Redesigning an antibody Fv against a RidA family protein

Target, a RidA family protein from Dikarya: MPEYTLTHDAPAPLPGIAVKAGGFLYTSGSVGMRPDGTMVSGTVQDRTRQVLANLRAVVEASGYTLGHTVKATCYLSDLERDFEAFNDVWKEVMPNPKPARTCIGVARLPAGGTDVEIELVLYKD

Starting Fv, with heavy (HC) and light (LC) chains each numbered sequentially: VH: QVQLVQSGAEVKKPGASVKVSCKASGYTFTYRRIHWVRQAPGQGLEWMGYISIRDGAPKYNEKFRGKATMTSDTSASTAYMELSSLRSDDTAVYYCARAGDFFTFLAYWGQGTTVTVSS VL: DIVMTQSPSTLSASVGDRVTITCKASQDIDIDLAWYQQKPGKAPKLLISDASTLQSGVPSRFSGSGSGTEFTLTISSLQPDDFATYFCQQDDSTPPTFGQGTKLEIK

The two are predicted to dock like this:
């Protein structure tokens, strides 16, 4: 049976911010929103750091680390403009070996048109 | 088609400065960084830094901080690197380069600018 | 800074030979490794990105392998156009750094 991870400190209108099934952990998409519900201002790098900090907190609450990530899907509202800056933060935060990754441009993202969203799939025995 | 075209060779005396240009074409100039790479005669390659065109912010290899100044002119689609207080060991070929579309390695290179510092 | 050490520094070989050039990183760089070819008076040319991804227009006799700290560039059947200097480069951490180069000479 899938196990749902909820944090009562996160603004989560959807049930479950991570779902554990068969050694895998699936996260919801995360945006650059602080725990108090405010979007990080400034650069795409600043928002990406917050996204990854939010994901780290979620996966650790579920008994995983970012190092257990096997697949990441990254969404940018302006891929061509922001890809290099996004990758700087990705290399800074994500441990080696890096996960398989898809990074694509999308027309819009939720939460007031934020510019970056990331979801992860993790695995451990 | 991405092209990077650099200014011509320079001969300078010690203590002078030199400004190398790198004119970009074939893509949206403000969306991509321009890197600078040095190669002393008979030597390997050294990454000097880049200029982020979007915000005008350089990032330097600490070895070249204070020696190199990287700037850009978006209206001319041109990046610049200025070397100050030239010494004979600044004699090298200087390349500008741009990363590929989906990785950070340098796929597009200028032809190189030879800077010779001699008395 | 991550130190990239190539071996050998110079390699003499004949047309048709299979040649292998090794690059060793001073720390784990995953697959964040590229190979460049440079001929005298010319800019470097990117051959391989991400340890093993062959660039468009590069002959299939070139291949790359490795992960972590040890990497190889292989030319399966050496051609006259392949006599050049080869560099590896890491971009896992800043500053990106190059190996010292391997000069491939005609025997």
């Amino acid at each position: 049976m899938p196990e749902y991870t909820l944090t009562h400190d996160a603004p989560a209108p959807l049930p479950g911010i991570a779902v554990k099934a068969g050694g895998f952990l699936y996260t919801s998409g995360s945006v650059g929103m602080r725990p108090d519900g405010t979007m990080v201002s400034g650069t795409v790098q600043d928002r990406t750091r917050q996204v990854l900090a939010n994901l780290r907190a979620v996966v650790e609450a579920s008994g995983y680390t970012l190092g257990h990530t096997v697949k990441a899907t990254c969404y940018l509202s302006d891929l061509e403009r922001d890809f290099e800056a996004f990758n700087d933060v990705w290399k800074e935060v994500m441990p080696n070996p890096k996960p398989a990754r898809t990074c694509i441009g999308v027309a819009r993202l939720p939460a007031g048109g934020t510019d970056v969203e990331i979801e992860l799939v993790l695995y451990k025995d | 088609q991405v092209q990077l075209v650099q200014s011509g060779a320079e001969v300078k005396k010690p203590g002078a400065s030199v400004k190398v240009s790198c004119k970009a074409s074939g893509y949206t100039f403000t969306y991509r960084r321009i890197h600078w790479v040095r190669q002393a005669p008979g030597q390997g390659l050294e990454w000097m830094g880049y200029i982020s065109i979007r915000d005008g912010a350089p990032k330097y290899n600490e070895k070249f901080r204070g020696k190199a100044t990287m700037t850009s002119d978006t209206s001319a689609s041109t990046a610049y690197m200025e070397l100050s207080s030239l010494r004979s060991d600044d004699t090298a070929v200087y390349y500008c380069a741009r990363a590929g579309d989906f990785f950070t390695f340098l796929a597009y290179w200028g032809q190189g600018t030879t800077v010779t510092v001699s008395s | 800074d991550i130190v990239m050490t190539q071996s050998p520094s110079t390699l003499s070989a004949s047309v048709g030979d299979r040649v292998t050039i090794t690059c060793k990183a001073s720390q784990d760089i995953d697959i964040d490794l590229a190979w460049y070819q440079q001929k005298p008076g010319k800019a470097p040319k990117l051959l391989i990105s991400d340890a093993s991804t062959l660039q468009s227009g590069v002959p299939s006799r070139f291949s790359g392998s490795g992960s972590g700290t040890e990497f190889t560039l292989t030319i399966s059947s050496l051609q006259p156009d392949d006599f050049a200097t080869y560099f590896c480069q890491q971009d896992d951490s800043t500053p990106p750094t190059f190996g010292q180069g391997t000069k491939l000479e005609i025997k």

All structures and binding effects described here are computed, and none has been measured.

Round 1. The changes are HC tyrosine 31 to asparagine, HC phenylalanine 102 to glycine and LC aspartate 92 to leucine, and the result is a large predicted loss. In the starting design, HC Tyr31 rests against target Glu80 and Arg81, HC Phe102 grazes target Phe83, and LC Asp92 hydrogen-bonds to target Asn96. The variant cannot be placed reliably, so we can only infer that losing two rings and a polar contact is too costly. The starting design remains the running best.

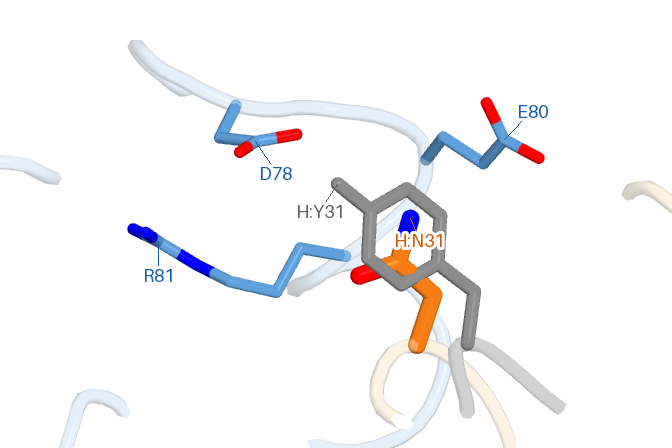
HC tyrosine 31 (gray) to asparagine (orange), with target Asp78, Glu80 and Arg81 in blue. In every panel, a dashed line is a polar contact in that particular model; a bond that most other predictions lack is treated as absent in the text.

Round 2. HC alanine 99 to proline, LC aspartate 30 to glycine and LC aspartate 92 to glutamine are together predicted to be harmless. Glycine gives up the packing of LC Asp30 on target Asn96 and Pro97 and its hydrogen bond to the Lys98 backbone. LC Gln92 keeps the bond to target Asn96 and adds one to the Lys91 backbone, which may compensate. HC Pro99, like alanine, only brushes target Glu84, while HC Tyr31 and Arg32 lose some packing. Nothing is carried forward.

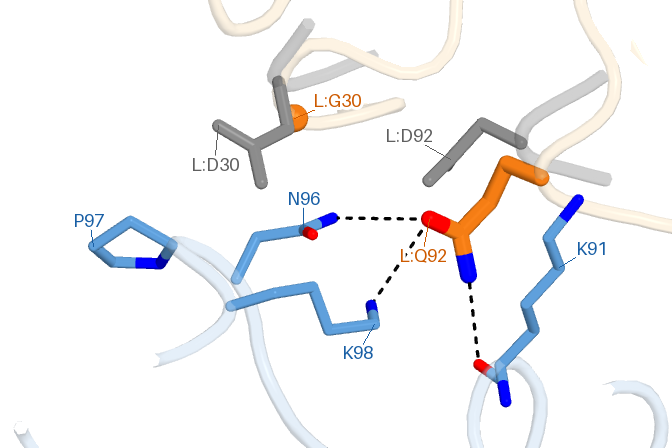
LC aspartate 92 to glutamine and aspartate 30 to glycine, with target Lys91, Asn96, Pro97 and Lys98.

Round 3. With HC arginine 33 to phenylalanine and HC aspartate 55 to asparagine, the modelled interaction gets weaker. HC Arg33 forms salt bridges with target Glu84 and Asp88, whereas HC Asp55 has no lasting contact. No trustworthy pose emerges, but the likelier cause is the neutral ring, which cannot pair with the two acids. Both changes are dropped.

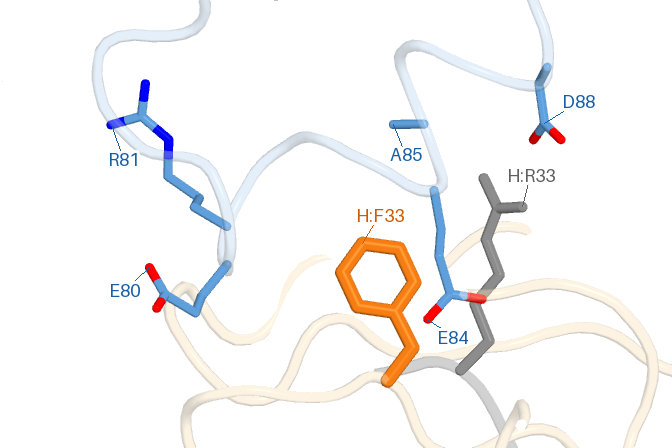
HC arginine 33 to phenylalanine, with target Glu84, Ala85 and Asp88.

Round 4. HC threonine 104 to valine joins LC aspartate 30 to glycine and LC aspartate 92 to glutamine, and the predicted effect is neutral. Valine lacks the hydroxyl of HC Thr104, and the hydrogen bond to target Lys91 disappears. The LC pair again trades a bond to the backbone of target Lys98 for one to that of Lys91. The threonine's bond therefore seems dispensable, at least in this combination. The running best stays as it is.

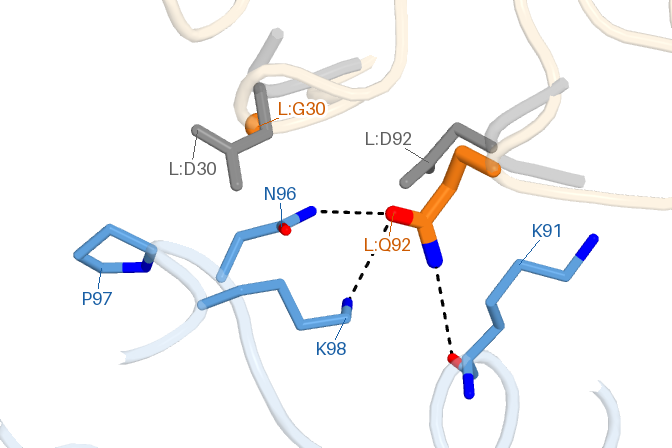
LC aspartate 92 to glutamine and aspartate 30 to glycine, beside target Lys91 and Asn96 to Lys98.

Round 5. A variant carrying HC arginine 32 to alanine, HC arginine 33 to isoleucine and HC tyrosine 50 to glutamine is predicted to bind far more weakly. Both arginines pair with target Glu84 in the running best, and HC Arg33 also pairs with target Asp88, which HC Tyr50 hardly reaches. The new contacts are uncertain, but stripping two positive charges from opposite an acidic helix is a plausible cause. The variant is discarded.

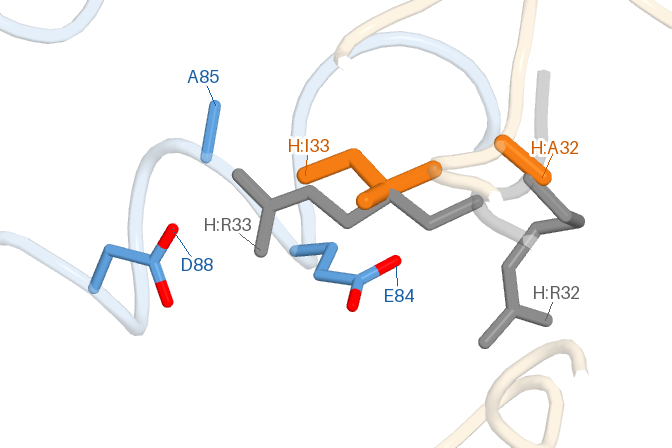
HC arginine 33 to isoleucine and arginine 32 to alanine, with target Glu84, Ala85 and Asp88.

Round 6. HC arginine 33 to tyrosine and HC arginine 54 to tryptophan give a large predicted loss. Besides the salt bridges of HC Arg33, this removes the charge with which HC Arg54 pairs with target Asp82. Aromatic bulk appears a poor substitute for charge here, although without a dependable model of the complex the new rings cannot be located. Neither change is kept.

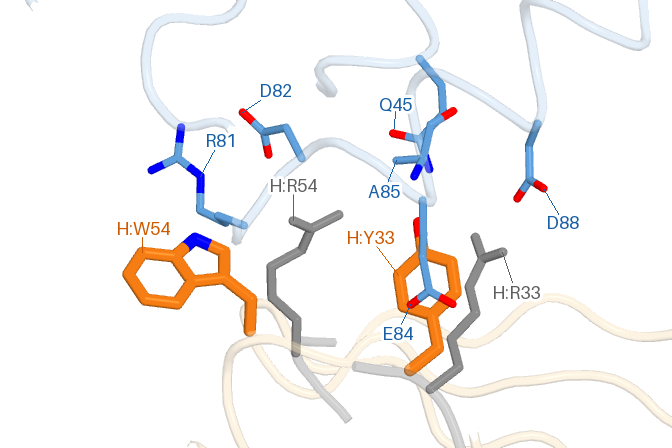
HC arginine 33 to tyrosine and arginine 54 to tryptophan, with target Arg81, Asp82, Glu84 and Asp88.

Round 7. After HC arginine 54 to glutamate, HC aspartate 101 to tryptophan and HC phenylalanine 102 to tryptophan, the modelled interaction is about as strong as before. HC Glu54 still lies against target Arg81 and ends the like-charge encounter there, but it forfeits the salt bridge to target Asp82, so the effects may cancel. HC Trp101 only skims target Phe83. HC Trp102 reaches target Leu79 and HC Arg32 bonds to the backbone of target Glu80, without net benefit. The running best is unchanged.

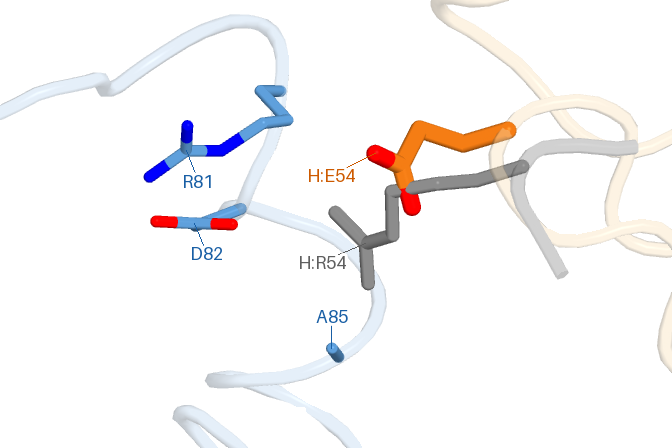
HC arginine 54 to glutamate, with target Arg81, Asp82 and Ala85.

Round 8. HC tyrosine 31 to lysine and HC arginine 54 to histidine give a large predicted gain. HC Lys31 preserves the packing against target Glu80 and Arg81 and adds a salt bridge to Asp78. HC His54 stays against target Arg81 without the like-charge conflict, though the bridge to Asp82 goes. Elsewhere, LC Asp28 gains a backbone hydrogen bond to target Asn96, while target Glu84 loses its packing with HC Arg32 and its salt bridge and hydrogen bond with HC Arg33. Positive charge seems better placed at HC 31 than at HC 54, but neither change can be credited alone. This variant becomes the running best.

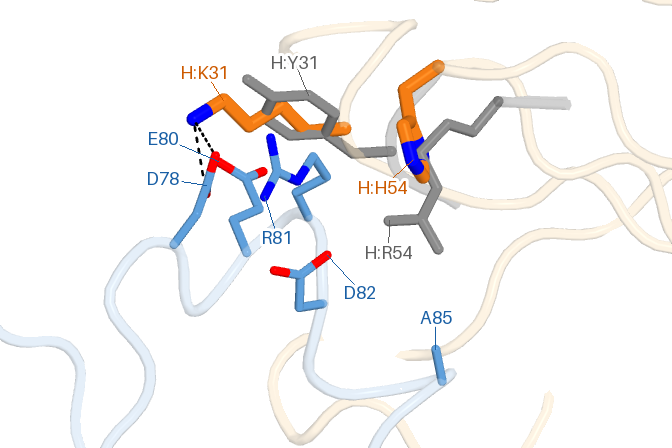
HC tyrosine 31 to lysine and arginine 54 to histidine, with target Asp78, Glu80, Arg81 and Asp82.

Round 9. HC phenylalanine 103 to isoleucine, LC isoleucine 29 to valine and LC serine 93 to alanine are together predicted to be helpful. HC Phe103 lies against target Glu80, Phe83 and Glu84, whereas isoleucine merely grazes Phe83. Its neighbor HC Phe102 now settles onto target Leu79 and Phe83, perhaps because the smaller side chain leaves it room. LC Val29 remains marginal at target Asn96 and LC Ala93 makes no stable contact, though LC Asp30 gains packing on target Lys98. The contributions cannot be separated, and all three changes enter the running best.

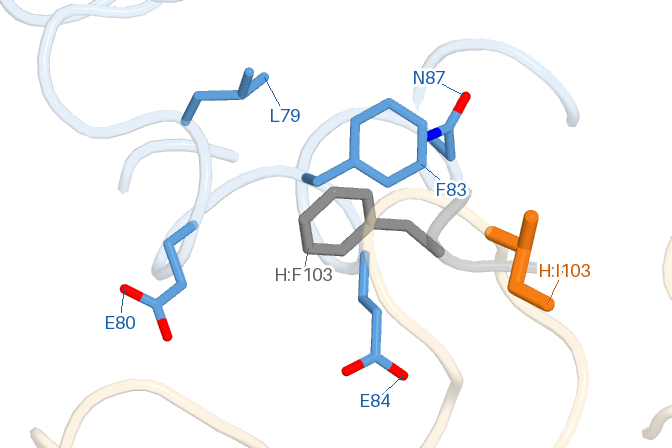
HC phenylalanine 103 to isoleucine, with target Leu79, Glu80, Phe83 and Glu84.

Round 10. For HC lysine 31 to glutamate with HC isoleucine 103 to tyrosine, the predicted effect is strongly negative. The charge reversal removes the salt bridge to target Asp78 and puts an acid beside target Glu80, probably turning attraction into repulsion. HC Tyr103 makes little contact with target Phe83, and HC Phe102 loses its packing on target Leu79 and Phe83, consistent with crowding by a neighboring ring. The running best stands.

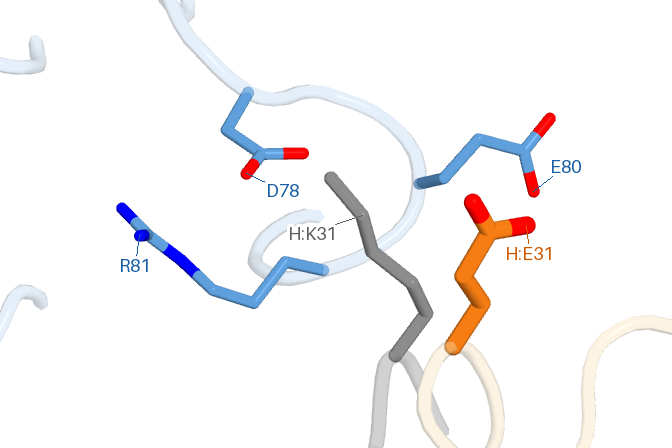
HC lysine 31 to glutamate, with target Asp78, Glu80 and Arg81.

Round 11. With LC aspartate 30 to glutamate and LC aspartate 92 to glutamate, the modelled interaction gets much weaker. LC Glu30 retains the contacts of aspartate and adds target Pro97. LC Glu92 keeps the salt bridge that LC Asp92 now makes to target Lys98, but loses the hydrogen bond to Asn96. LC Asp28 also lets go of target Asn96, and HC Thr104 loses its bond to target Lys91. Since charge is conserved, the extra length may disturb the fit along this target loop. The aspartates stay.

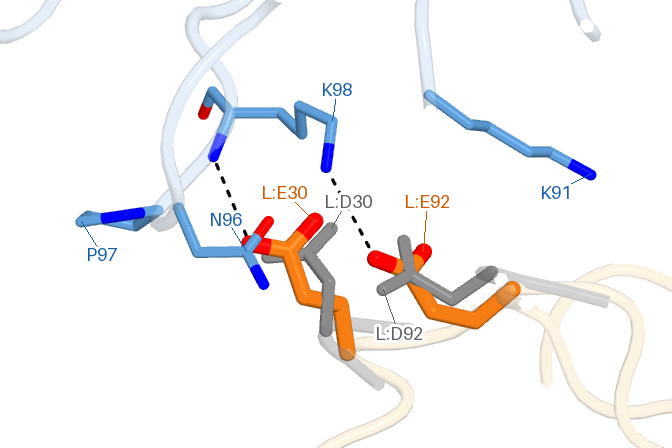
LC aspartates 30 and 92 to glutamate, with target Lys91, Asn96, Pro97 and Lys98.

Round 12. HC arginine 32 to asparagine, HC arginine 33 to alanine and LC aspartate 32 to glutamate are predicted to be very harmful as a set. In the running best, the arginines pair with target Glu84 and Asp88 respectively, and LC Asp32 sits against target Lys91. The variant finds no convincing pose. As in round 5, removal of both positive charges is the likely explanation, and the set is dropped.

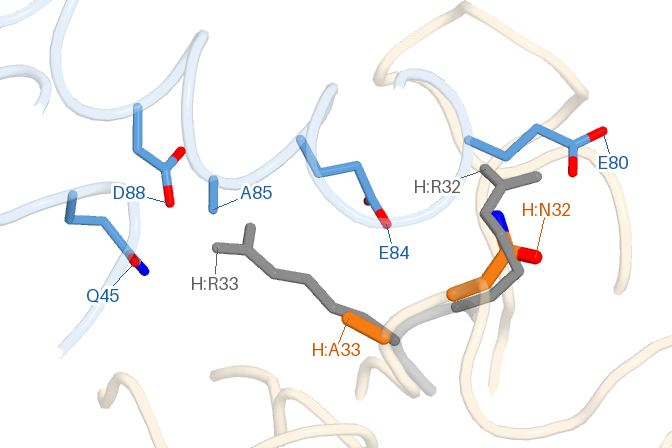
HC arginine 33 to alanine and arginine 32 to asparagine, with target Glu80, Glu84, Ala85 and Asp88.

Round 13. The changes are HC arginine 33 to asparagine and HC isoleucine 103 back to phenylalanine, and the design is predicted to bind much more weakly. HC Asn33 hydrogen-bonds to target Glu84 but offers no salt bridge to Asp88, and HC Arg32 loses its bridge to target Glu84. HC Phe103 packs against target Leu79, Glu80 and Phe83, and HC Tyr50 bonds to target Asp88. These additions apparently cannot replace the charge pairs, and neither change is retained.

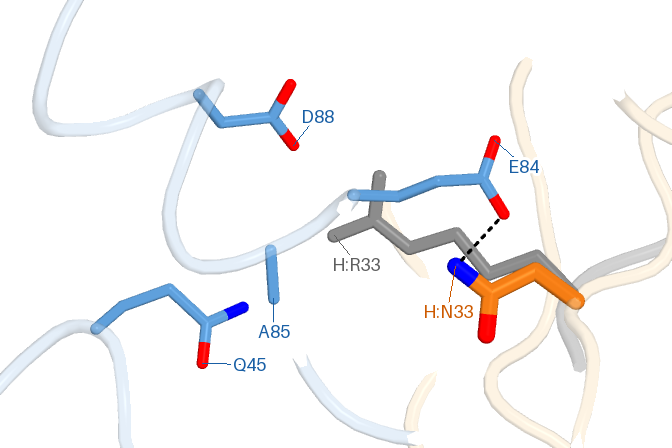
HC arginine 33 to asparagine, with target Gln45, Glu84, Ala85 and Asp88.

Round 14. Combining HC lysine 31 to tryptophan with LC aspartate 28 to tyrosine brings a large predicted loss. Tryptophan cannot reproduce the salt bridge from HC Lys31 to target Asp78, and tyrosine may be too bulky where LC Asp28 meets target Asn96. Both explanations are tentative because the variant's placement is unresolved. The running best is kept.

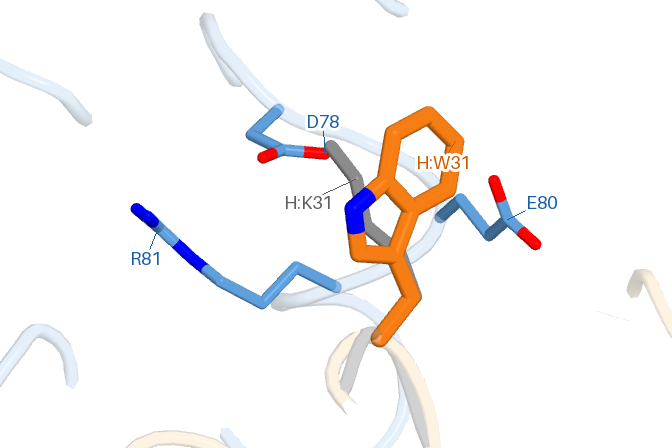
HC lysine 31 to tryptophan, overlaid on the earlier design's pose, with target Asp78, Glu80 and Arg81.

Round 15. HC lysine 31 to valine, HC arginine 33 to asparagine and HC tyrosine 50 to glutamate have a strongly negative predicted effect. They remove the salt-bridge partners of target Asp78 and Asp88 and add an acid at a position bordering the latter. No reliable complex is obtained, but a charge mismatch with this acidic surface would account for the result. None is carried forward.

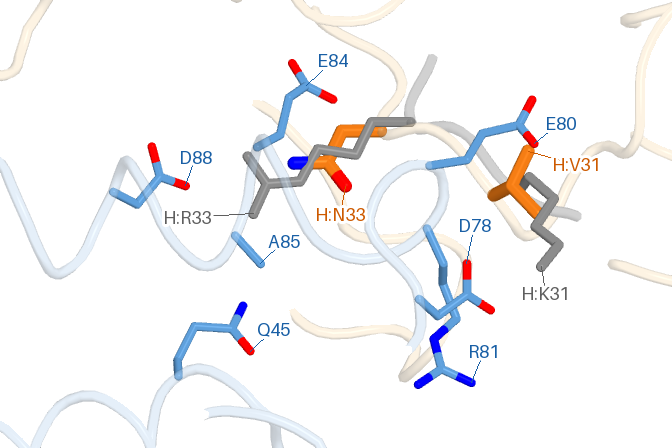
HC arginine 33 to asparagine and lysine 31 to valine, with target Asp78, Glu80, Glu84 and Asp88.

Round 16. With HC arginine 33 to histidine, HC tyrosine 50 to alanine and LC aspartate 32 to phenylalanine, the modelled interaction becomes far weaker. HC His33 keeps the packing on target Glu84 and Ala85 but not the bridge to Asp88, and HC Ala50 has no stable contact. LC Phe32 lies against target Lys98 instead of Lys91. HC Arg32 switches from target Glu84 to Glu80, and HC Lys59 pairs with target Asp88. These substitute bridges do not rescue the variant, suggesting that where a charge sits also matters. The changes are dropped.

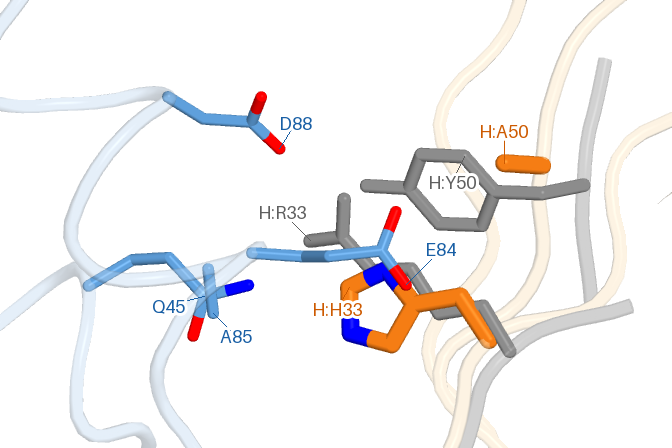
HC arginine 33 to histidine and tyrosine 50 to alanine, with target Glu84, Ala85 and Asp88.

The best design overall comes from round 9 and carries HC Lys31, His54 and Ile103 with LC Val29 and Ala93. Its interface is modelled with confidence, and it is predicted to bind far more tightly than the starting design.

Final Fv: VH: QVQLVQSGAEVKKPGASVKVSCKASGYTFTKRRIHWVRQAPGQGLEWMGYISIHDGAPKYNEKFRGKATMTSDTSASTAYMELSSLRSDDTAVYYCARAGDFITFLAYWGQGTTVTVSS VL: DIVMTQSPSTLSASVGDRVTITCKASQDVDIDLAWYQQKPGKAPKLLISDASTLQSGVPSRFSGSGSGTEFTLTISSLQPDDFATYFCQQDDATPPTFGQGTKLEIK

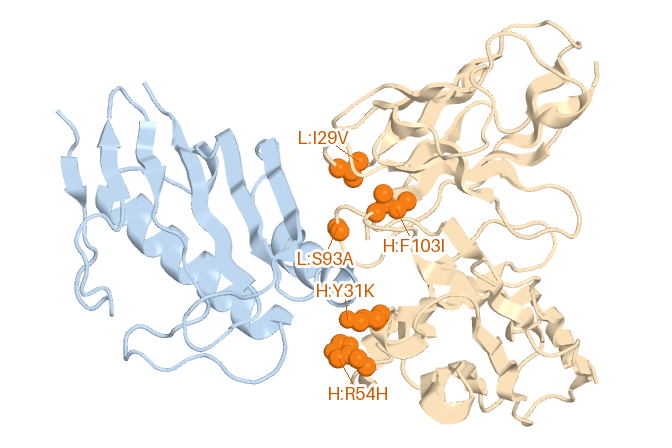
The whole final complex, with the target pale blue, the binder pale orange and side chains that differ from the start as orange spheres.

Against this target, the predictions favor a row of positive side chains, HC Lys31, Arg32 and Arg33, facing target Asp78, Glu84 and Asp88 respectively. Every variant lacking HC Arg33 shows a predicted loss, although that residue is never changed alone. HC His35 adds a hydrogen bond to target Glu84, and the largely neutral HC His54 suits target Arg81 when paired with HC Lys31. Target Leu79 and Phe83 take the ring of HC Phe102, apparently best with a smaller aliphatic neighbor at HC 103.

On the basic side of the site, the predictions favor short acids: LC Asp32 and Asp91 at target Lys91, and LC Asp28, Asp30 and Asp92 along target Asn96 to Lys98. There is some latitude, since the starting design tolerates LC Gly30 with Gln92, even without the hydroxyl of HC Thr104. Judging from changes made in combination, the predictions argue against removing the HC 32 and 33 arginines, replacing HC Lys31 with an acidic or hydrophobic residue, lengthening LC Asp30 and Asp92 together, or putting aromatic rings at LC 28 or 32.